Researcher: The target is methenyltetrahydrofolate cyclohydrolase from Alistipes sp.: MPKSTDAEKVLRTEAIQAATQYATEVPLRTMRVAYSAFDLLEAMAKDGNPNSLSDAGVGALAIRSAVYGAYMNVLINSADLKDLILAGNLTAEAQAIFEKTKEREISITDSIFKILKSRR

The starting nanobody is: QVQLVESGGGSVQAGGSLRLSCAASGNTFSDYVMGWFRQGPGKEREGVASINVRYGNTYYTDSVKGRFTISQDNAKNTIYLQMNSLKPEDTAMYFCAGINIRSVLDSGSKDPDYWGRGTQVTVSS

A model of the two together, with the target as the first chain:
Amino acid sequence: MPKSTDAEKVLRTEAIQAATQYATEVPLRTMRVAYSAFDLLEAMAKDGNPNSLSDAGVGALAIRSAVYGAYMNVLINSADLKDLILAGNLTAEAQAIFEKTKEREISITDSIFKILKSRR
Amino acid sequence: QVQLVESGGGSVQAGGSLRLSCAASGNTFSDYVMGWFRQGPGKEREGVASINVRYGNTYYTDSVKGRFTISQDNAKNTIYLQMNSLKPEDTAMYFCAGINIRSVLDSGSKDPDYWGRGTQVTVSS
Repeated sequence: MPKSTDAEKVLRTEAIQAATQYATEVPLRTMRVAYSAFDLLEAMAKDGNPNSLSDAGVGALAIRSAVYGAYMNVLINSADLKDLILAGNLTAEAQAIFEKTKEREISITDSIFKILKSRR
Repeated sequence: QVQLVESGGGSVQAGGSLRLSCAASGNTFSDYVMGWFRQGPGKEREGVASINVRYGNTYYTDSVKGRFTISQDNAKNTIYLQMNSLKPEDTAMYFCAGINIRSVLDSGSKDPDYWGRGTQVTVSS
């Protein structure tokens, strides 16, 4: 009977959508955690110690790399979500983190180069 | 490995209520979409209700909407089916089933991963 087939289809469809949402949220959590490390790097850059400055610069570039990779995974997985409002909310948060990461990485590395280039 | 154990079945008169339970063994209950199926005398098995444990979405077949409620207790790894306003046509063996969301994209499997042994519900007129 079509009823039995319909209910089994719905169960499978819900499981696939739940799995897809989970697979989207994992890299989004990666973006959040990586982004949160900028606070530490900004503190290191304010220390003024040359060793701390270079570590902060390398760290900022590493955060940018991690966020960019995770953002690609958010976009790949969210494309398979049938709930377009959910997909839009997930990608909007990811995009905001992605854009802020660019700004903060450049701000940190520009600040570090200004300091390093002014030393004699 | 994972076992599903139904309970709460029994006999009741039409208009009565029963609550079915399905306890899952294991510590990753939130990784499942869980559902209730039933098979009446001489009939094919049909789906009744389902719940996405991680995200809370529910589904009901039309014949039980407004009368049955599926719910979960994640601390006990258990889902429930509250059956109100029972009718003789609800008489069936009720089965719990589950699909693991972490593996569903990998395996290509289309069937539920686990089935319980069932619990009988009999509604007399």

How does it sit?

Modeller: Every structure and binding outcome here is computed, with no experiment behind it. Numbering is sequential along each chain, not by an antibody scheme.

The nanobody lies along a helical stretch of the target. Its Val33, Ile99, Ile101, Val104 and Leu105 cover a largely nonpolar strip formed by target Leu11, Ala15, Ile16, Ala18 and Ala19. At one end, binder Arg45 forms a salt bridge with target Glu8. At the other, binder Arg54, Tyr55 and Arg102 gather around target Tyr22.

Researcher: What does I101S/L105V do? In CDR3, Ile101 touches target Ala15, Ala18 and Ala19, while Leu105 touches target Ile16 and Ala19.

Modeller: Predicted binding is reduced, and the nanobody cannot be placed reliably. Alanines offer little bulk of their own, so smaller binder side chains probably leave this surface poorly covered. The starting design remains the incumbent, on which the next design is built.

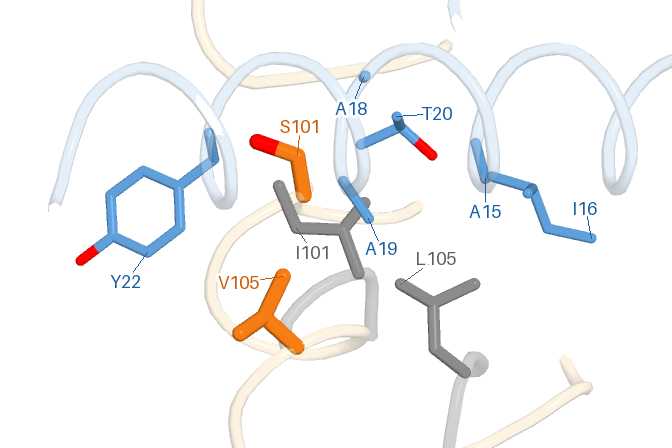
I101S/L105V, with old side chains gray, new ones orange, and target residues including Ala15, Ile16 and Ala19 blue. The close-ups each come from a single predicted structure, whose polar contacts are dashed; the text counts only contacts that most of the models share.

Researcher: And D111S? Asp111, in CDR3, has no consistent target contact.

Modeller: Predicted affinity is higher, making this the incumbent. Ser111 hydrogen-bonds to target Glu8 and the binder's Ser109 backbone to target Arg12, although the Arg45 salt bridge goes. A neutral hydroxyl may suit this spot better than a carboxylate held close to the backbone.

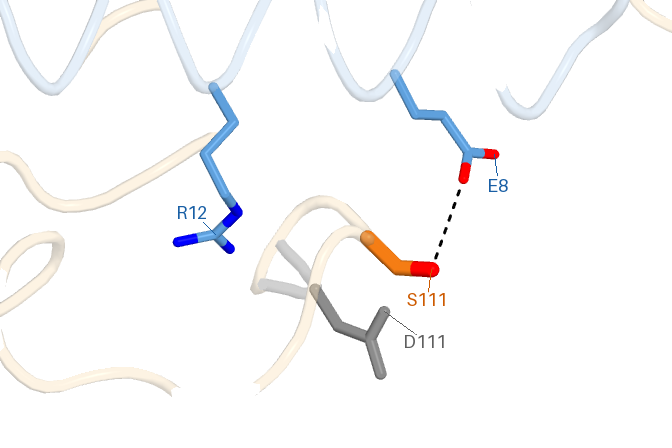
D111S with target Glu8 and Arg12.

Researcher: What about M34I/Y55F/I101Y? Met34 in CDR1 grazes target Leu11. Tyr55 in CDR2 touches target Gln21, Tyr22 and Glu25, hydrogen-bonding to the last two. Ile101 covers the alanines.

Modeller: The modelled interaction gets weaker. Ile34 stays marginal, and Phe55 keeps its packing without the hydrogen bonds. Tyr101 reaches target Tyr22, while binder Leu105 leaves target Ala19. Lost bonds or disturbed packing could be responsible, but the substitutions cannot be separated.

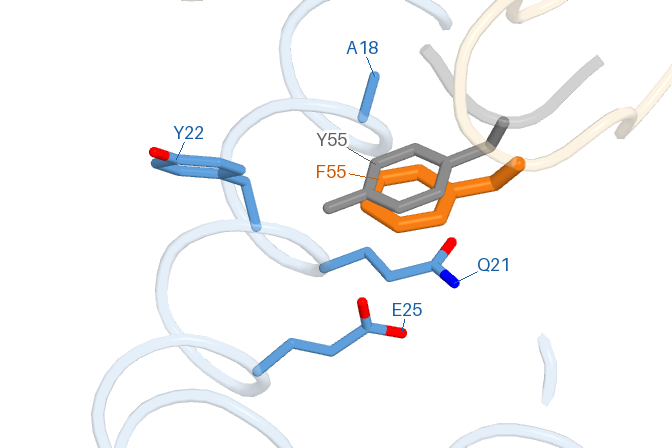
Y55F with target Ala18, Gln21, Tyr22 and Glu25.

Researcher: How does V33M fare? This CDR1 valine rests against target Leu11, Glu14 and Ala15.

Modeller: It lowers predicted affinity. Methionine touches the same residues, while binder Pro112 loses target Leu11. The contacts offer no clear explanation, though compact valine may fit better.

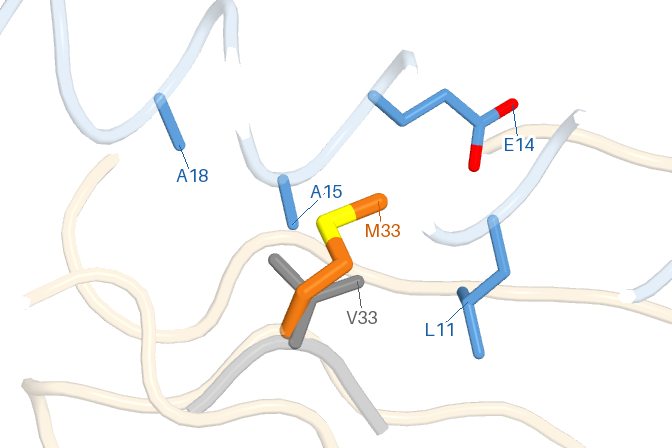
V33M with target Leu11, Glu14, Ala15 and Ala18.

Researcher: And V104I/S111D? Val104 contacts target Arg12, Ala15 and Ile16, and Ser111 bonds to target Glu8.

Modeller: Predicted binding is greatly reduced, with no dependable placement. Restoring aspartate undoes an earlier gain and probably contributes. The isoleucine's share is unknown.

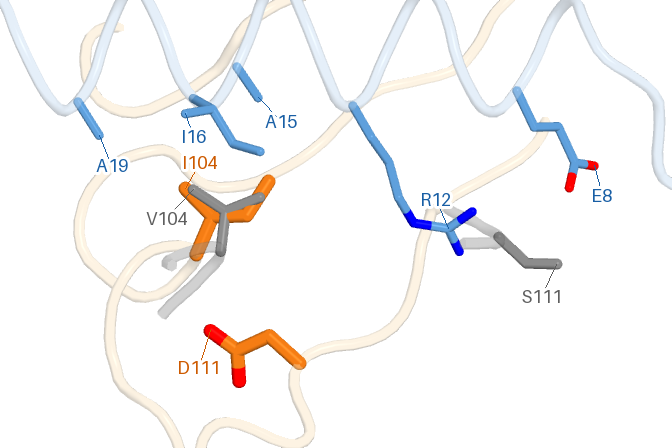
V104I/S111D with target Glu8, Arg12, Ala15 and Ile16.

Researcher: What happens with Y55P/L105G? Tyr55 bonds to target Glu25 and the Tyr22 backbone, and Leu105 covers target Ile16 and Ala19.

Modeller: The modelled interaction becomes much weaker, and its geometry is uncertain. Proline restricts the backbone and glycine removes a side chain, so both loop shape and packing may suffer.

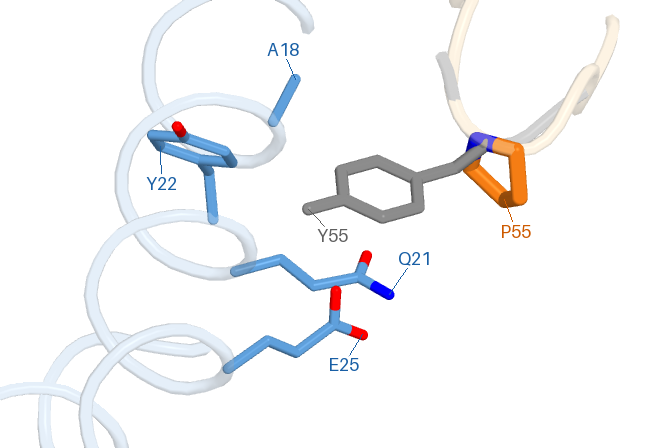
Y55P laid onto the earlier pose, with target Gln21, Tyr22 and Glu25.

Researcher: What about N52R/V104I? Asn52 in CDR2 only brushes target Ala18, while Val104 meets target Arg12, Ala15 and Ile16.

Modeller: Predicted binding is improved, and both substitutions enter the incumbent. Arg52 forms a salt bridge with target Glu14, lies along Gln17 and Ala18, and hydrogen-bonds to Gln21. Ile104 covers target Ala15, Ile16 and Ala19. The nanobody shifts, and its Tyr55 loses the bond to target Tyr22. Arginine's reach to the helix's polar flank is a plausible reason, though its effect is not isolated.

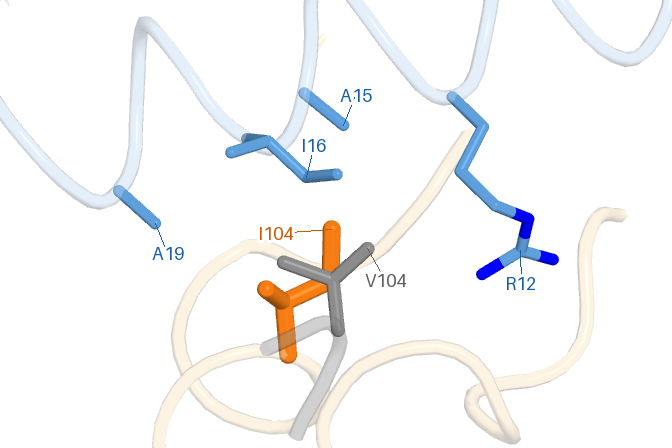
V104I with target Arg12, Ala15, Ile16 and Ala19.

Researcher: And Y55V/R102F? Tyr55 still touches target Gln21, Tyr22 and Glu25. Arg102 in CDR3 leans on target Tyr22 and hydrogen-bonds to it.

Modeller: Predicted affinity is far lower, leaving no trustworthy contacts. Valine has less reach and phenylalanine lacks hydrogen-bond donors in its side chain, so either might loosen this end.

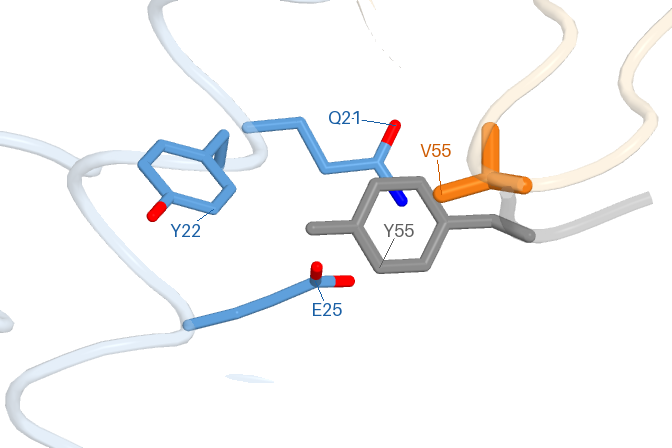
Y55V with target Gln21, Tyr22 and Glu25.

Researcher: How about R102P/S109G/S111W? Arg102 holds target Tyr22, and both CDR3 serines now bond to target Arg12 through backbone atoms.

Modeller: This sharply reduces predicted binding, and no convincing arrangement emerges. Proline, glycine and a bulky tryptophan together may reshape CDR3.

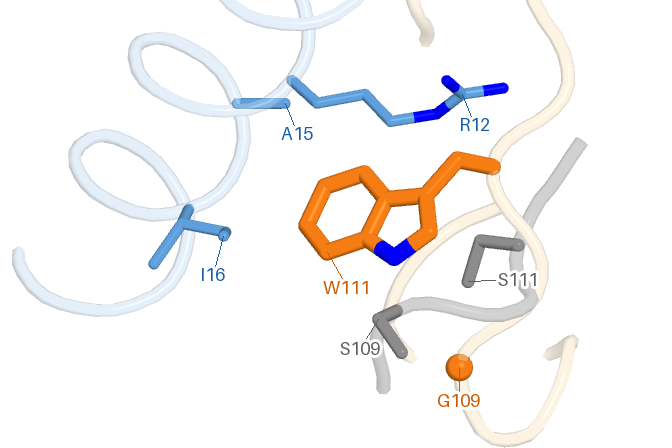
S109G/S111W with target Arg12, Ala15 and Ile16.

Researcher: What does I99G/D113M do? In CDR3, Ile99 touches target Leu11, Arg12 and Ala15, and Asp113 sits near the similarly charged target Glu8.

Modeller: The modelled interaction is far weaker, with the placement unresolved. Losing the central isoleucine plausibly outweighs any relief of repulsion, though methionine may also fit badly.

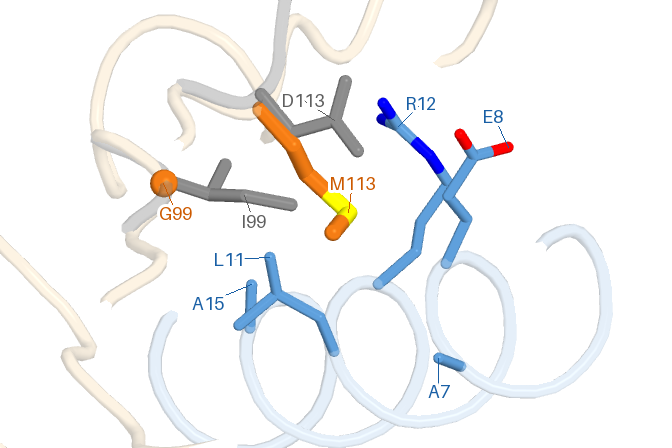
I99G/D113M laid onto the earlier pose, with target Glu8, Leu11, Arg12 and Ala15.

Researcher: And G108Q/D113A? Gly108 in CDR3 skims target Arg12, and Asp113 is still beside target Glu8.

Modeller: Predicted affinity rises, and this becomes the incumbent. Ala113 rests against target Glu8, while Gln108 finds no lasting partner. Removing the repulsion between carboxylates is the likelier explanation, although both changes arrive together.

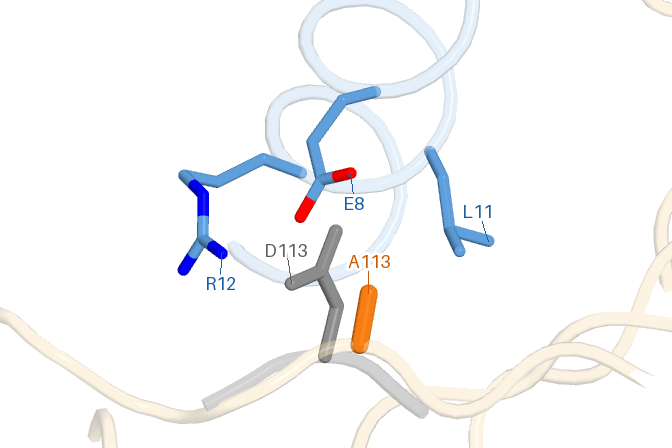
D113A with target Glu8, Leu11 and Arg12.

Researcher: What about Y55M/I101F/S111E? Tyr55 touches target Gln21, Tyr22 and Glu25, Ile101 covers the alanines, and Ser111's backbone bonds to target Arg12.

Modeller: The modelled interaction gets stronger, so all three are carried forward. Met55 lies against target Ala18, Gln21 and Tyr22. Phe101 keeps the alanines and adds target Tyr22. Glu111 has no regular contact, while framework Trp115 gains a hydrogen bond to target Glu8. Better nonpolar coverage around target Tyr22 may explain the gain. Negative charge at binder position 111 is evidently tolerable in this setting.

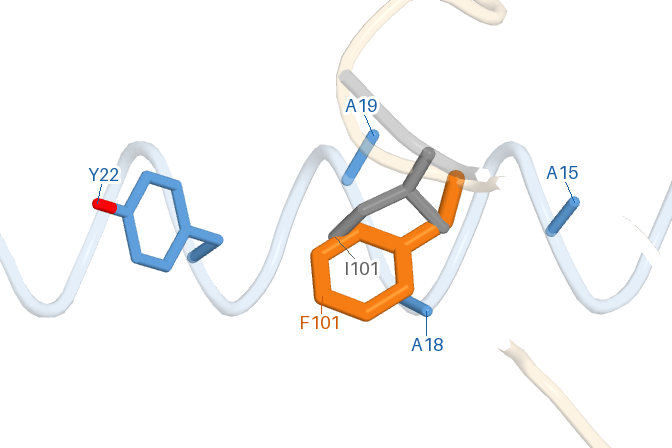
I101F with target Ala15, Ala18, Ala19 and Tyr22.

Researcher: And S109G alone? Ser109 now has no persistent target contact.

Modeller: Predicted binding is essentially unchanged, so the incumbent stays. Gly109 makes a backbone hydrogen bond to target Arg12, perhaps offset by greater loop flexibility.

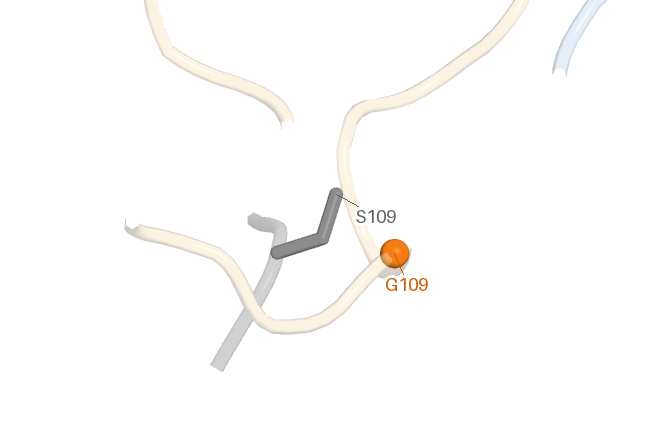
S109G, with the old binder laid onto the new pose and no target residue close enough to draw.

Researcher: How does G98H/L105S fare? Gly98 in CDR3 hardly reaches target Leu11, and Leu105 covers target Ile16 and Ala19.

Modeller: Predicted affinity falls steeply, and the contacts cannot be assigned. Histidine may crowd the loop's base, while serine is probably too small and polar to replace leucine.

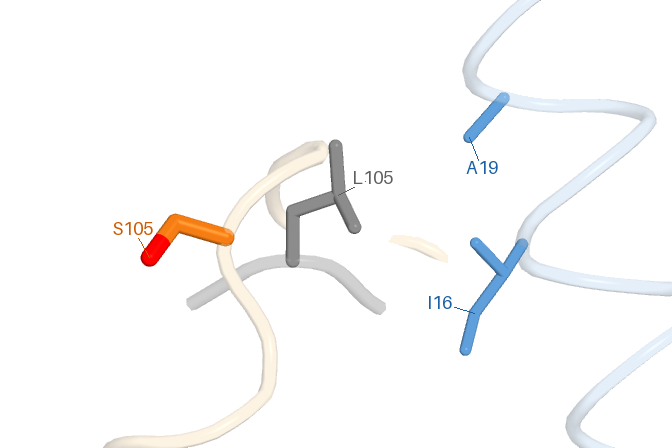
L105S with target Ile16 and Ala19.

Researcher: What about Y59A? This CDR2 tyrosine touches and hydrogen-bonds to Asp83 in a target loop.

Modeller: The modelled interaction is about as strong as before, and the incumbent is kept. Ala59 loses those contacts, suggesting that they contribute little.

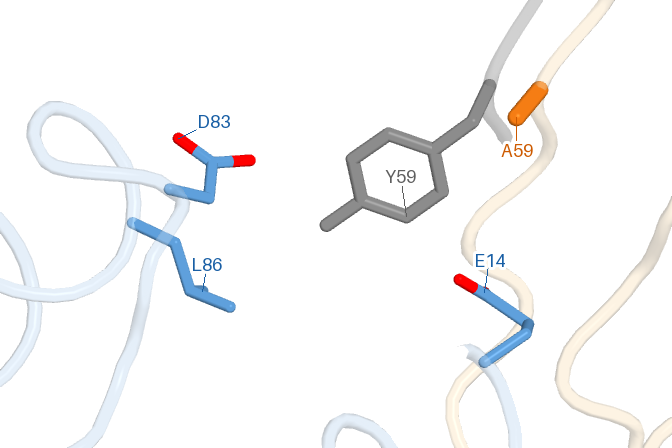
Y59A with target Glu14, Asp83 and Leu86.

Researcher: And Q108G/S109G? Neither binder residue consistently touches the target.

Modeller: Predicted affinity stays about level, and neither substitution is retained. Gly108 remains free, and Gly109's backbone again bonds to target Arg12. The side chains here seem dispensable.

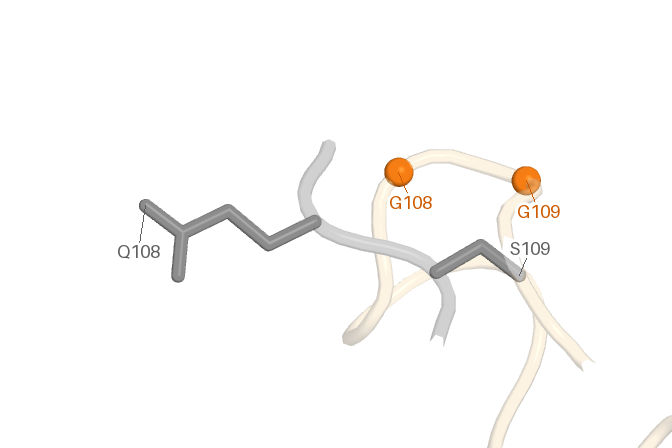
Q108G/S109G, with the old binder laid onto the new pose and no target residue near enough to show.

Researcher: What does G98Y/I104M do? Gly98 grazes target Leu11, and Ile104 contacts target Arg12, Ala15 and Ile16.

Modeller: Predicted binding is much reduced, without a credible placement. Both designs that enlarge binder position 98 fare badly, suggesting limited room, but each also alters a residue that covers the helix.

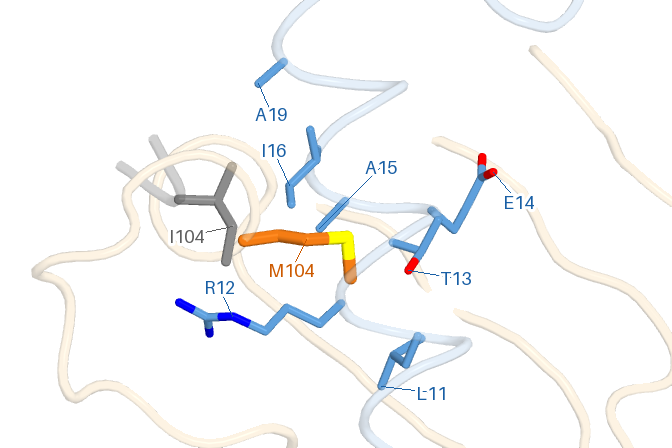
I104M laid onto the earlier pose, with target residues including Arg12, Ala15, Ile16 and Ala19.

Researcher: Which design is best overall?

Modeller: The incumbent carrying N52R/Y55M/I101F/V104I/G108Q/D111E/D113A. Its predicted binding is greatly improved over the start, and its interface is modelled with confidence.

Its sequence is: QVQLVESGGGSVQAGGSLRLSCAASGNTFSDYVMGWFRQGPGKEREGVASIRVRMGNTYYTDSVKGRFTISQDNAKNTIYLQMNSLKPEDTAMYFCAGINFRSILDSQSKEPAYWGRGTQVTVSS

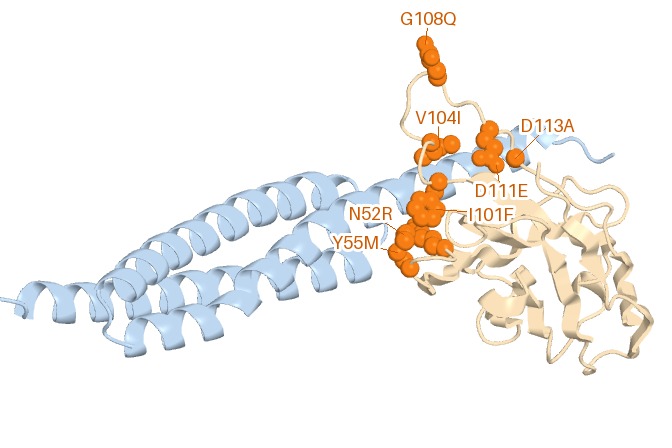
The final complex, with the target pale blue, the binder pale orange and side chains that differ from the start as orange spheres.

Researcher: What does this target want from a binder?

Modeller: The predictions favor substantial nonpolar side chains along the helix from target Leu11 to Tyr22. Binder Ile99, Phe101, Ile104 and Leu105 supply that cover, with compact Val33 alongside. Around target Tyr22, they favor side chains with reach, such as binder Met55 and Arg102. On the polar flank, binder Arg52 pairs with target Glu14 and Gln21, and near target Glu8 the favored designs have a small, neutral residue at binder position 113.

The predictions disfavor methionine at binder position 33 and prefer serine to aspartate at 111, although glutamate is accepted there. Designs that shrink the nonpolar cover, put proline in the contacting loops or add bulk at 98 also fare poorly, though that evidence comes from combined substitutions. Binder positions 59, 108 and 109 appear more forgiving, and a hydrogen bond gained or lost there need not change predicted affinity.